The starting design is a helical minibinder of 70 residues, and it has no well-defined seat on its target, the isomerase PrhC from Eurotiales. All structures and shifts in binding described here are computed, and none has been confirmed by measurement.

Target sequence: MASNSTREKLIALAHKFCSIISSGDMEAVLALRTESCLTYQCCPSFSTRPLNNQETREYFEEWKHIGWNSKFWIIDEGTMVVDEAAKKIAFRAACSADTIGGPYENENLVILQATDDCALVDGIWEFFDAVRKQDLMNRLAAKQAAKGLDSWCANTHSGDDKGVPANNESKVAA

Starting design: SEELREAFLKALAAGEDELDERAKELKEAAEKEGVKISPVFLHEFVYSLKNQKDKEKAYEAFLNFIQQFK

The predicted pose of the binder on its target:
């Protein structure tokens, strides 16, 4: 059936991946990943090794202290690249969030490795605009250095919905 | 504590190749003071401070930041 082709399954998985991240439901995020899933942050200035699911959970919970209203969504679907034989899909995703350092926006190139049945994500690679991420980090550092913990630092206003991109800079971006 | 300060200063001085390991050490030092924070997040925050010439100000910013994770 054309609606159940490997290509269609991979595209659906990519959309589900993004919508779950936007939902803020960490259990749903991790449920979409295999137990052995690794997340690779491909921007060397910000990470040097992949994260497992436990490290992803820790990072996601900690992001809640600095950001909220995170969104993550696929842009320009015509640029998706699907490799049906390898069960891989690459796509562009935009992200946005409100943070204690001000609004943040970024764009990511994401590669997902799916399982053979395309039901779960078994590997994630993400590139983001490192200049935009560094700008956010600089704003956070300057705010903490200059003022200490004023109204933005005492309590994170809302939890951030972070999925697999949460292990990479997309959570901070989203 | 003195252990946390030393771990932070080592991480701040680390080259890019060493910062992941220094961030893990910094995580361990922070945990002894009741702060639960991933080494990935520590890596990112410390990296953003690497060009701060005033190391005391950098450490104070770090302390203020991690209190959110207590």
């Amino acid at each position: 059936m054309a609606s159940n082709s490997t290509r269609e399954k991979l595209i659906a998985l990519a959309h589900k991946f993004c919508s779950i991240i936007s939902s803020g439901d960490m259990e749903a995020v991790l449920a979409l990943r295999t137990e052995s899933c690794l997340t690779y942050q491909c921007c060397p200035s910000f990470s040097t090794r992949p994260l497992n699911n436990q490290e992803t959970r820790e990072y996601f919970e900690e992001w809640k202290h600095i950001g909220w209203n995170s969104k993550f969504w696929i842009i320009d679907e015509g640029t998706m690249v699907v490799d049906e034989a390898a069960k891989k899909i690459a796509f562009r995703a935009a992200c946005s969030a409100d943070t204690i350092g001000g609004p943040y926006e970024n764009e990511n190139l994401v590669i997902l490795q799916a399982t053979d049945d395309c039901a779960l994500v078994d590997g994630i690679w993400e590139f983001f605009d490192a200049v935009r991420k560094q700008d956010l980090m600089n704003r956070l550092a300057a705010k903490q250095a200059a003022k200490g913990l004023d109204s933005w630092c005492a309590n994170t206003h809302s939890g951030d919905d972070k999925g697999v991109p949460a292990n990479n800079e997309s959570k901070v971006a989203a | 504590s003195e252990e946390l300060r030393e771990a932070f200063l080592k991480a701040l001085a680390a080259g890019e190749d060493e910062l992941d390991e220094r961030a893990k050490e910094l995580k361990e030092a922070a945990e002894k003071e009741g702060v639960k924070i991933s080494p990935v997040f520590l890596h990112e925050f410390v990296y953003s401070l690497k060009n701060q010439k005033d190391k005391e100000k950098a450490y104070e910013a770090f302390l203020n930041f991690i209190q959110q994770f207590k």

Each mutant is made from, and compared with, the best design so far, called the parent sequence.

With D20L/K24I/L49F, the binder is predicted to end up binding about as well as before. Its second helix trades the charged Asp20 and Lys24 for hydrophobic residues, and Leu49 in the third becomes aromatic. Nonpolar surface helps when it meets a complementary patch, but this mutant finds no definite position, and the parent sequence stays.

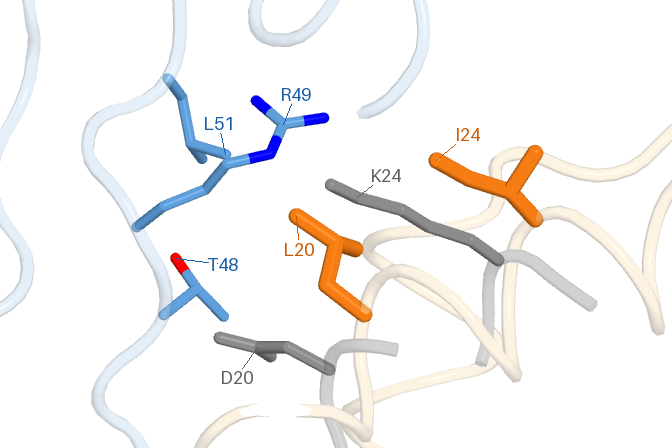
D20L and K24I with target Thr48, Arg49 and Leu51, showing old side chains in gray, new ones in orange and target residues in blue. The close-ups each come from a single predicted structure, whose polar contacts are dashed; the text counts only contacts that most of the models share.

The takeaway for V40Y/Q68L/F69Y is that predicted binding holds steady. The third helix gains a bulky ring, while the fourth loses an amide and gains a hydroxyl. The binder's placement remains uncertain, and the changes are dropped.

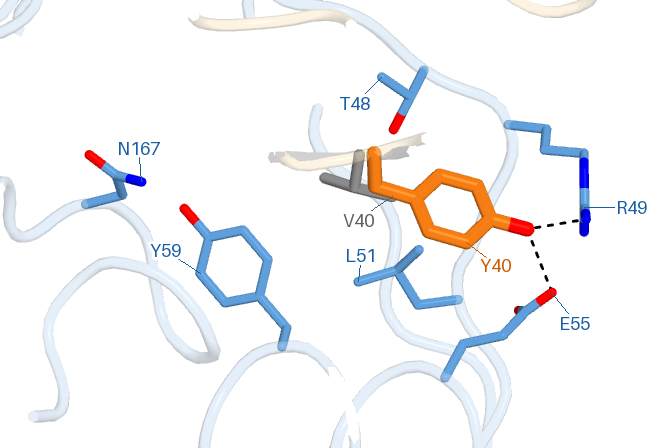
V40Y with target Arg49, Leu51, Glu55 and Tyr59.

Relative to the parent sequence, E16K is expected to bind about the same. Reversing this charge in the binder's second helix does not settle it on the target, so Glu16 stays.

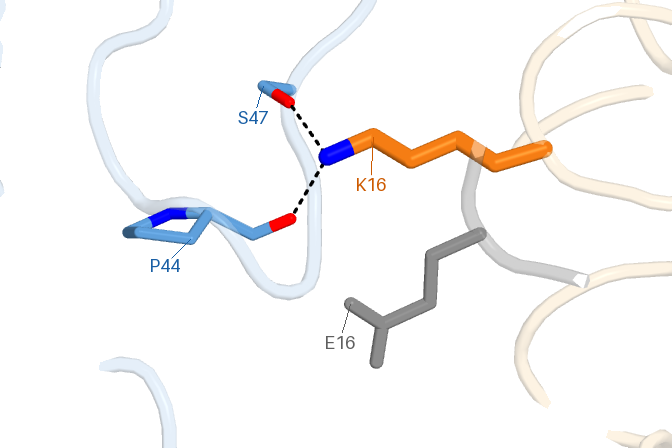
E16K with target Pro44 and Ser47.

The computed affinity of E44M/N64R/Q68L roughly equals that of the parent sequence. The mutant removes an acid from the third helix and adds a positive charge and a leucine to the fourth. No reliable interface emerges, and none of the changes is kept.

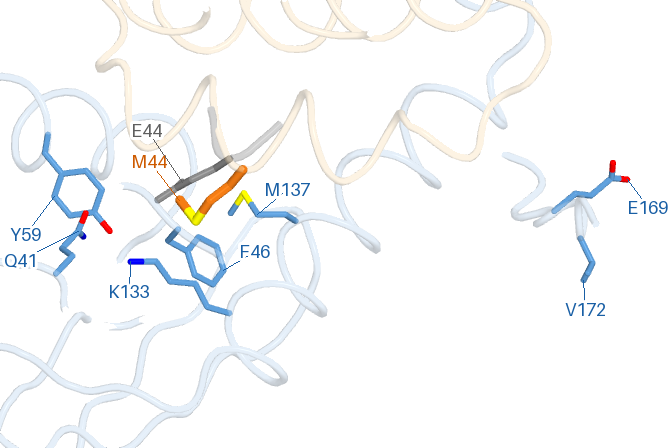
E44M with target Phe46, Tyr59, Lys133 and Met137.

Here Y47I keeps predicted binding steady. Neither the aromatic ring nor the smaller, branched hydrocarbon gives the binder's third helix a definite resting place, and the starting design remains the parent sequence.

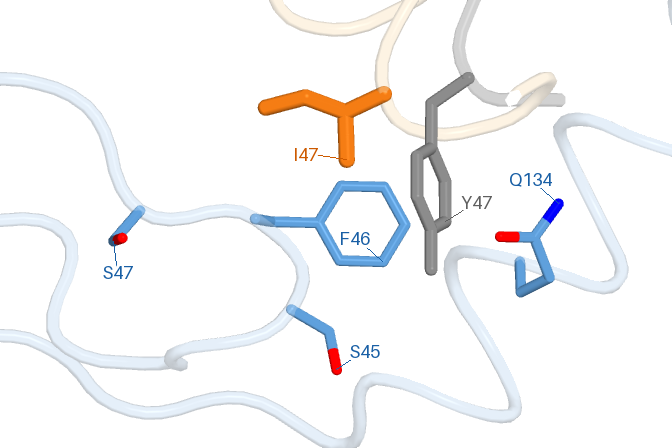
Y47I with target Ser45, Phe46, Ser47 and Gln134.

For F41Y/F45E/K57Y, the prediction flags a possible loss of affinity. In the binder's third helix, Phe41 gains a hydroxyl and Phe45 becomes an acid, while Lys57 in the fourth becomes aromatic. Eroding a hydrophobic face could be costly, but neither design is placed reliably enough for contacts to explain the result. The mutant is discarded.

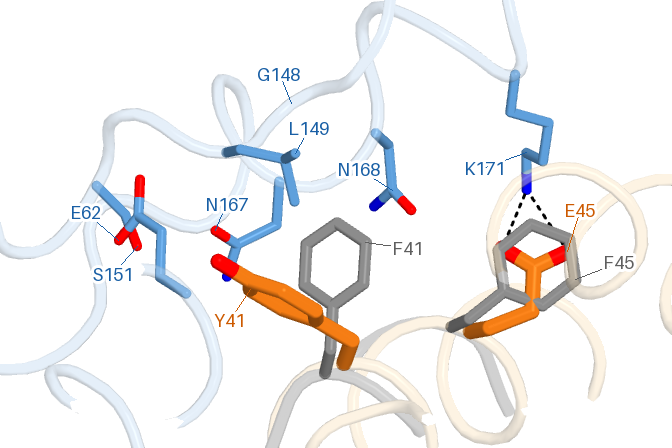
F41Y and F45E with target Glu62, Gly148 and Leu149, the old binder laid onto the new pose.

As for E44D/Y47N/Q68Y, the binder is predicted to end up binding far better, and it now sits in a well-defined position. Its Asp44 lies against target Phe46, hydrogen-bonds to the backbone of Ser47 and forms a salt bridge with Lys133. Binder Tyr68 rests on target Ile66 and Ile100, with a backbone hydrogen bond to His65 and a further hydrogen bond to Lys147. Binder Asn47 only grazes target Ser45 and Gln134.

Aspartate holds its charge on a shorter, less mobile arm than glutamate, and tyrosine can cover hydrophobic side chains while reaching a polar partner. These features may be what the earlier mutants with Met44 or Leu68 lacked, although no single change can be credited. All three enter the parent sequence.

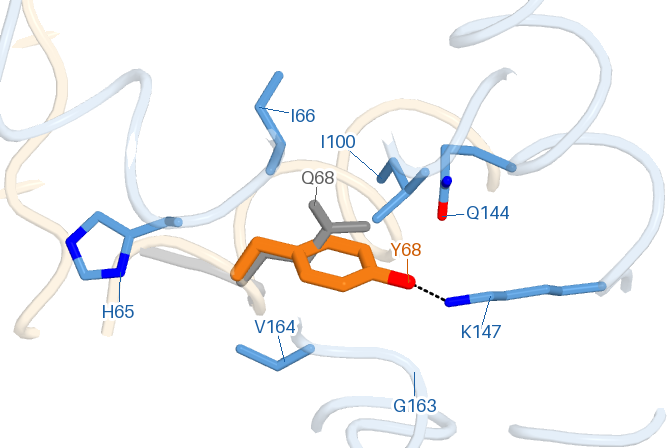
Q68Y with target His65, Ile66, Ile100 and Lys147, the old binder laid onto the new pose.

The takeaway for F41K/S48N/E60K is that predicted binding deteriorates sharply. In the parent sequence, binder Phe41 nestles among target Tyr59, Glu62, Trp63 and Ile66. Binder Ser48 meets target Met137, and binder Glu60 skims target Gly148, Leu149 and Trp152. The mutant no longer has a settled position. A plausible cause is the charge of Lys41 in a largely hydrophobic site, even with an acid nearby, though the other changes may contribute. The parent sequence stands.

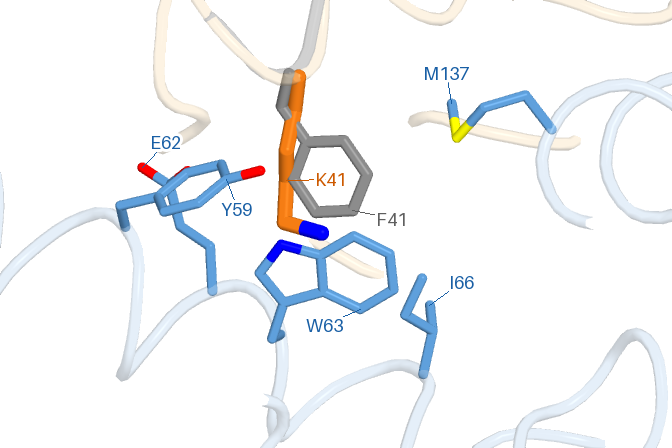
F41K with target Tyr59, Glu62, Trp63 and Ile66, the mutant laid onto the earlier design's pose.

Relative to the parent sequence, K36N/F45K/S48Y is expected to bind far worse. Beforehand, Lys36 in a binder loop only brushes target Glu62, whereas binder Phe45 covers target Met137, Leu140 and Ala141, and binder Ser48 also meets Met137. Afterward, the binder cannot be placed reliably. Lysine is costly to bury against such a nonpolar patch, and tyrosine may not fit where serine did. Either could account for the loss, and the mutant is set aside.

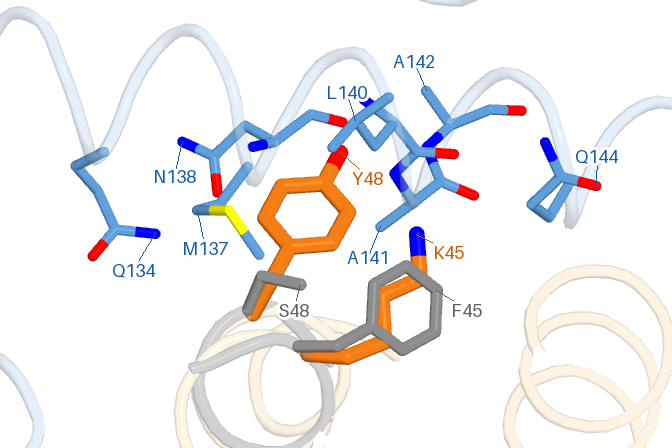
S48Y and F45K with target Gln134, Met137, Leu140 and Ala141, the mutant laid onto the earlier design's pose.

The predicted affinity conferred by F41M far exceeds that of the parent sequence. Binder Met41 keeps the ring's contacts with target Glu62, Trp63 and Ile66 and gives up the one with Tyr59. The gain belongs to this change alone, yet the contacts do not explain it. Perhaps the flexible methionine, still hydrophobic, follows the surface of the target helix more comfortably than a rigid ring. Met41 is carried forward.

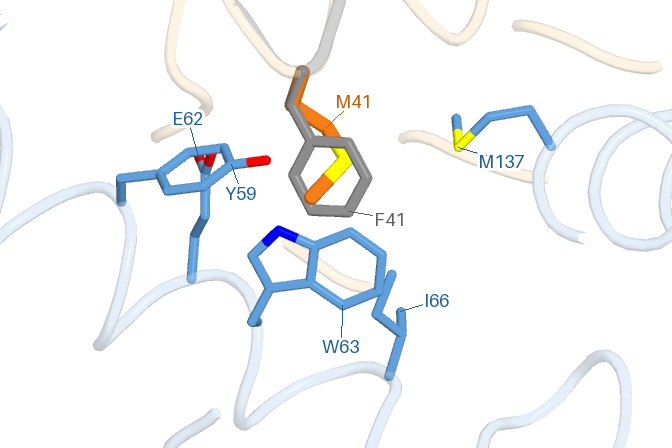
F41M with target Tyr59, Glu62, Trp63 and Ile66.

Here E60A/N64Q/F69Y lowers predicted binding greatly. Binder position 60 makes only glancing contact with target Gly148 either way. Binder Gln64 still lies against target Gln144 and Lys147 and now reaches Gly148, but it lacks the hydrogen bond that Asn64 made to the Gln144 backbone. Binder Tyr69 gains a hydrogen bond to the backbone of target Glu62, while both it and binder Met41 lose touch with target Ile66. The new bond apparently fails to repay what is lost, so even conservative changes can be expensive together. None is retained.

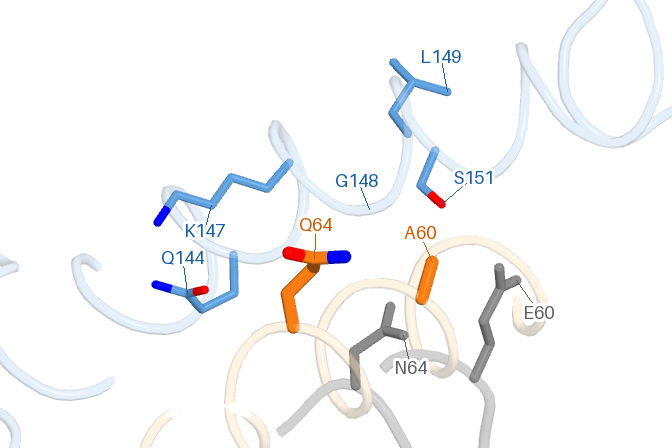
N64Q and E60A with target Gln144, Lys147 and Gly148.

For P39A/H43Y/Q52E, the prediction flags a possible large loss of affinity. Binder His43 lay against target Phe46 and Ser47 and hydrogen-bonded to the Ser47 backbone, whereas Tyr43 merely rests on Ser47. The binder also shifts. Its Asp20 trades a hydrogen bond with target Ser47 for a salt bridge with Arg49, its Asn47 meets target Phe46, and its Ser48 gains a backbone hydrogen bond to target Gln134. Meanwhile, its Val40 leaves target Ser47 and its Met41 leaves target Ile66.

Binder positions 39 and 52 make no lasting target contact before or after, though they could act through helix shape or charge. The cause is unresolved, and the parent sequence stays.

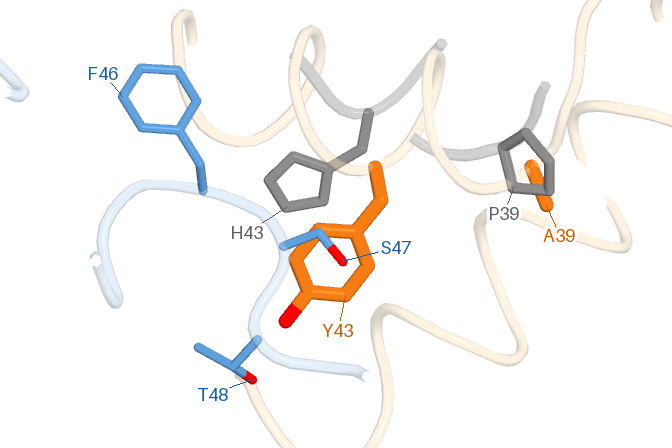
H43Y and P39A with target Phe46, Ser47 and Thr48.

As for E33A/H43Y/F45I, the binder is predicted to end up binding better. Its position 33 has no lasting contact in either form. Binder Tyr43 gives up the histidine's hold on target Phe46 and Ser47 and just reaches Arg49. Binder Ile45 only grazes target Met137, where Phe45 covered Met137, Leu140, Ala141 and Gln144.

Since the changed residues lose contact, the benefit may come from the accompanying shift of the binder. Its Asp20 leaves target Ser47 to lie against Arg49 in a salt bridge, and its Val40 moves from Ser47 to target Leu51, a more suitable hydrophobic partner. Its Met41 again parts from target Ile66. The previous mutant also had Tyr43 and this salt bridge, so neither guarantees a gain. All three changes join the parent sequence.

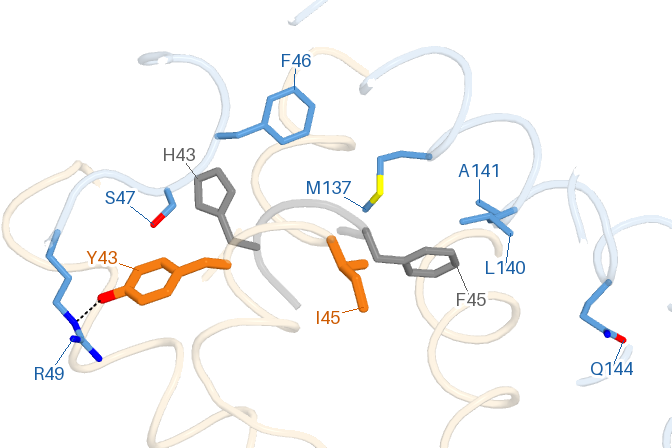
H43Y and F45I with target Phe46, Ser47, Arg49, Met137 and Leu140.

The takeaway for Y43Q/N47I/F69H is that computed binding deteriorates severely. Binder position 43 swaps a faint contact with target Arg49 for one with Thr48, and binder position 47 stays against target Phe46. Binder His69 still meets target Glu62 and His65 but loses the contact Phe69 had with Ile66. Tyr69 lost the same contact, which suggests that a more polar ring suits this spot poorly, although neither change was tested alone. The mutant is not kept.

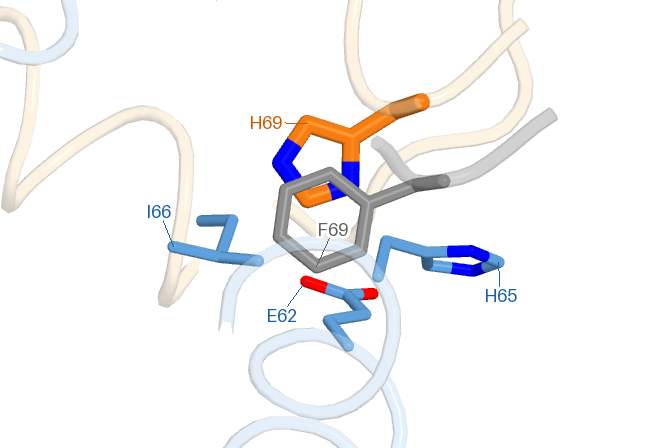
F69H with target Glu62, His65 and Ile66.

Relative to the present parent sequence, E16K is expected to bind about the same. Binder Glu16 has no lasting partner on the target, while Lys16 hydrogen-bonds to target Ser47. Such a bond may do little more than replace bonds to water, and Glu16 is retained.

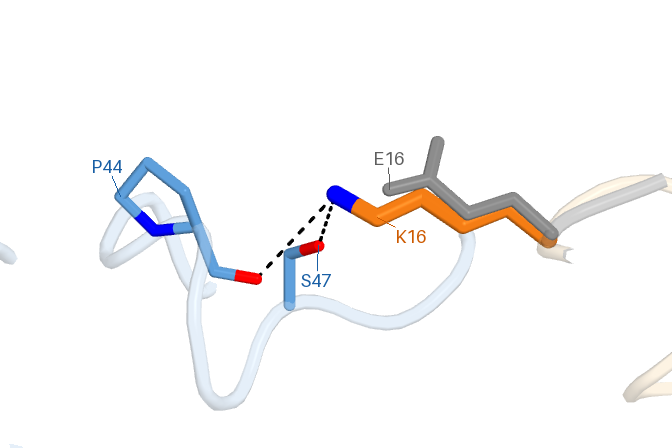
E16K with target Pro44 and Ser47, the old binder laid onto the new pose.

The best design overall carries E33A/F41M/H43Y/E44D/F45I/Y47N/Q68Y. It has a well-defined modelled interface and is predicted to bind far better than the starting design.

Final design: SEELREAFLKALAAGEDELDERAKELKEAAEKAGVKISPVMLYDIVNSLKNQKDKEKAYEAFLNFIQYFK

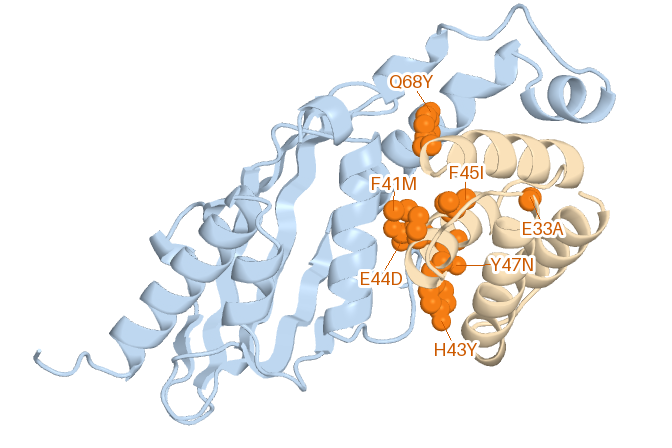
The final complex, with the target in pale blue, the binder in pale orange and the side chains that differ from the start as orange spheres.

For this target, the predictions favor a binder whose third and fourth helices present a fitted hydrophobic face. At binder position 41, methionine is preferred to phenylalanine and ends up against target Tyr59, Glu62 and Trp63, while the neighboring Val40 covers target Leu51 and Tyr59. The binder's aromatic Phe65, Tyr68 and Phe69 gather around target Ile66. Phe65 also reaches target Met137, Leu140 and Ala141, and Tyr68 meets target Ile100 and hydrogen-bonds to the Leu140 backbone.

Around that face, the favored side chains are short and polar. Binder Asp44 pairs with target Lys133 and hydrogen-bonds to Tyr59, and binder Asp20 pairs with target Arg49. The binder's Ser38, Ser48 and Asn64 form hydrogen bonds with target Glu62, Gln134 and Ala141, respectively, and its Asn47 rests on target Phe46.

The features to avoid are inferred from mutants with several changes, so they are less certain. They include a charge at binder position 41 or 45, a larger residue at 48, a longer amide at 64 and a more polar ring at 69. An added hydrogen bond or a bigger side chain is not enough in itself to improve predicted binding, which appears to depend more on how well each residue fits the surface it faces.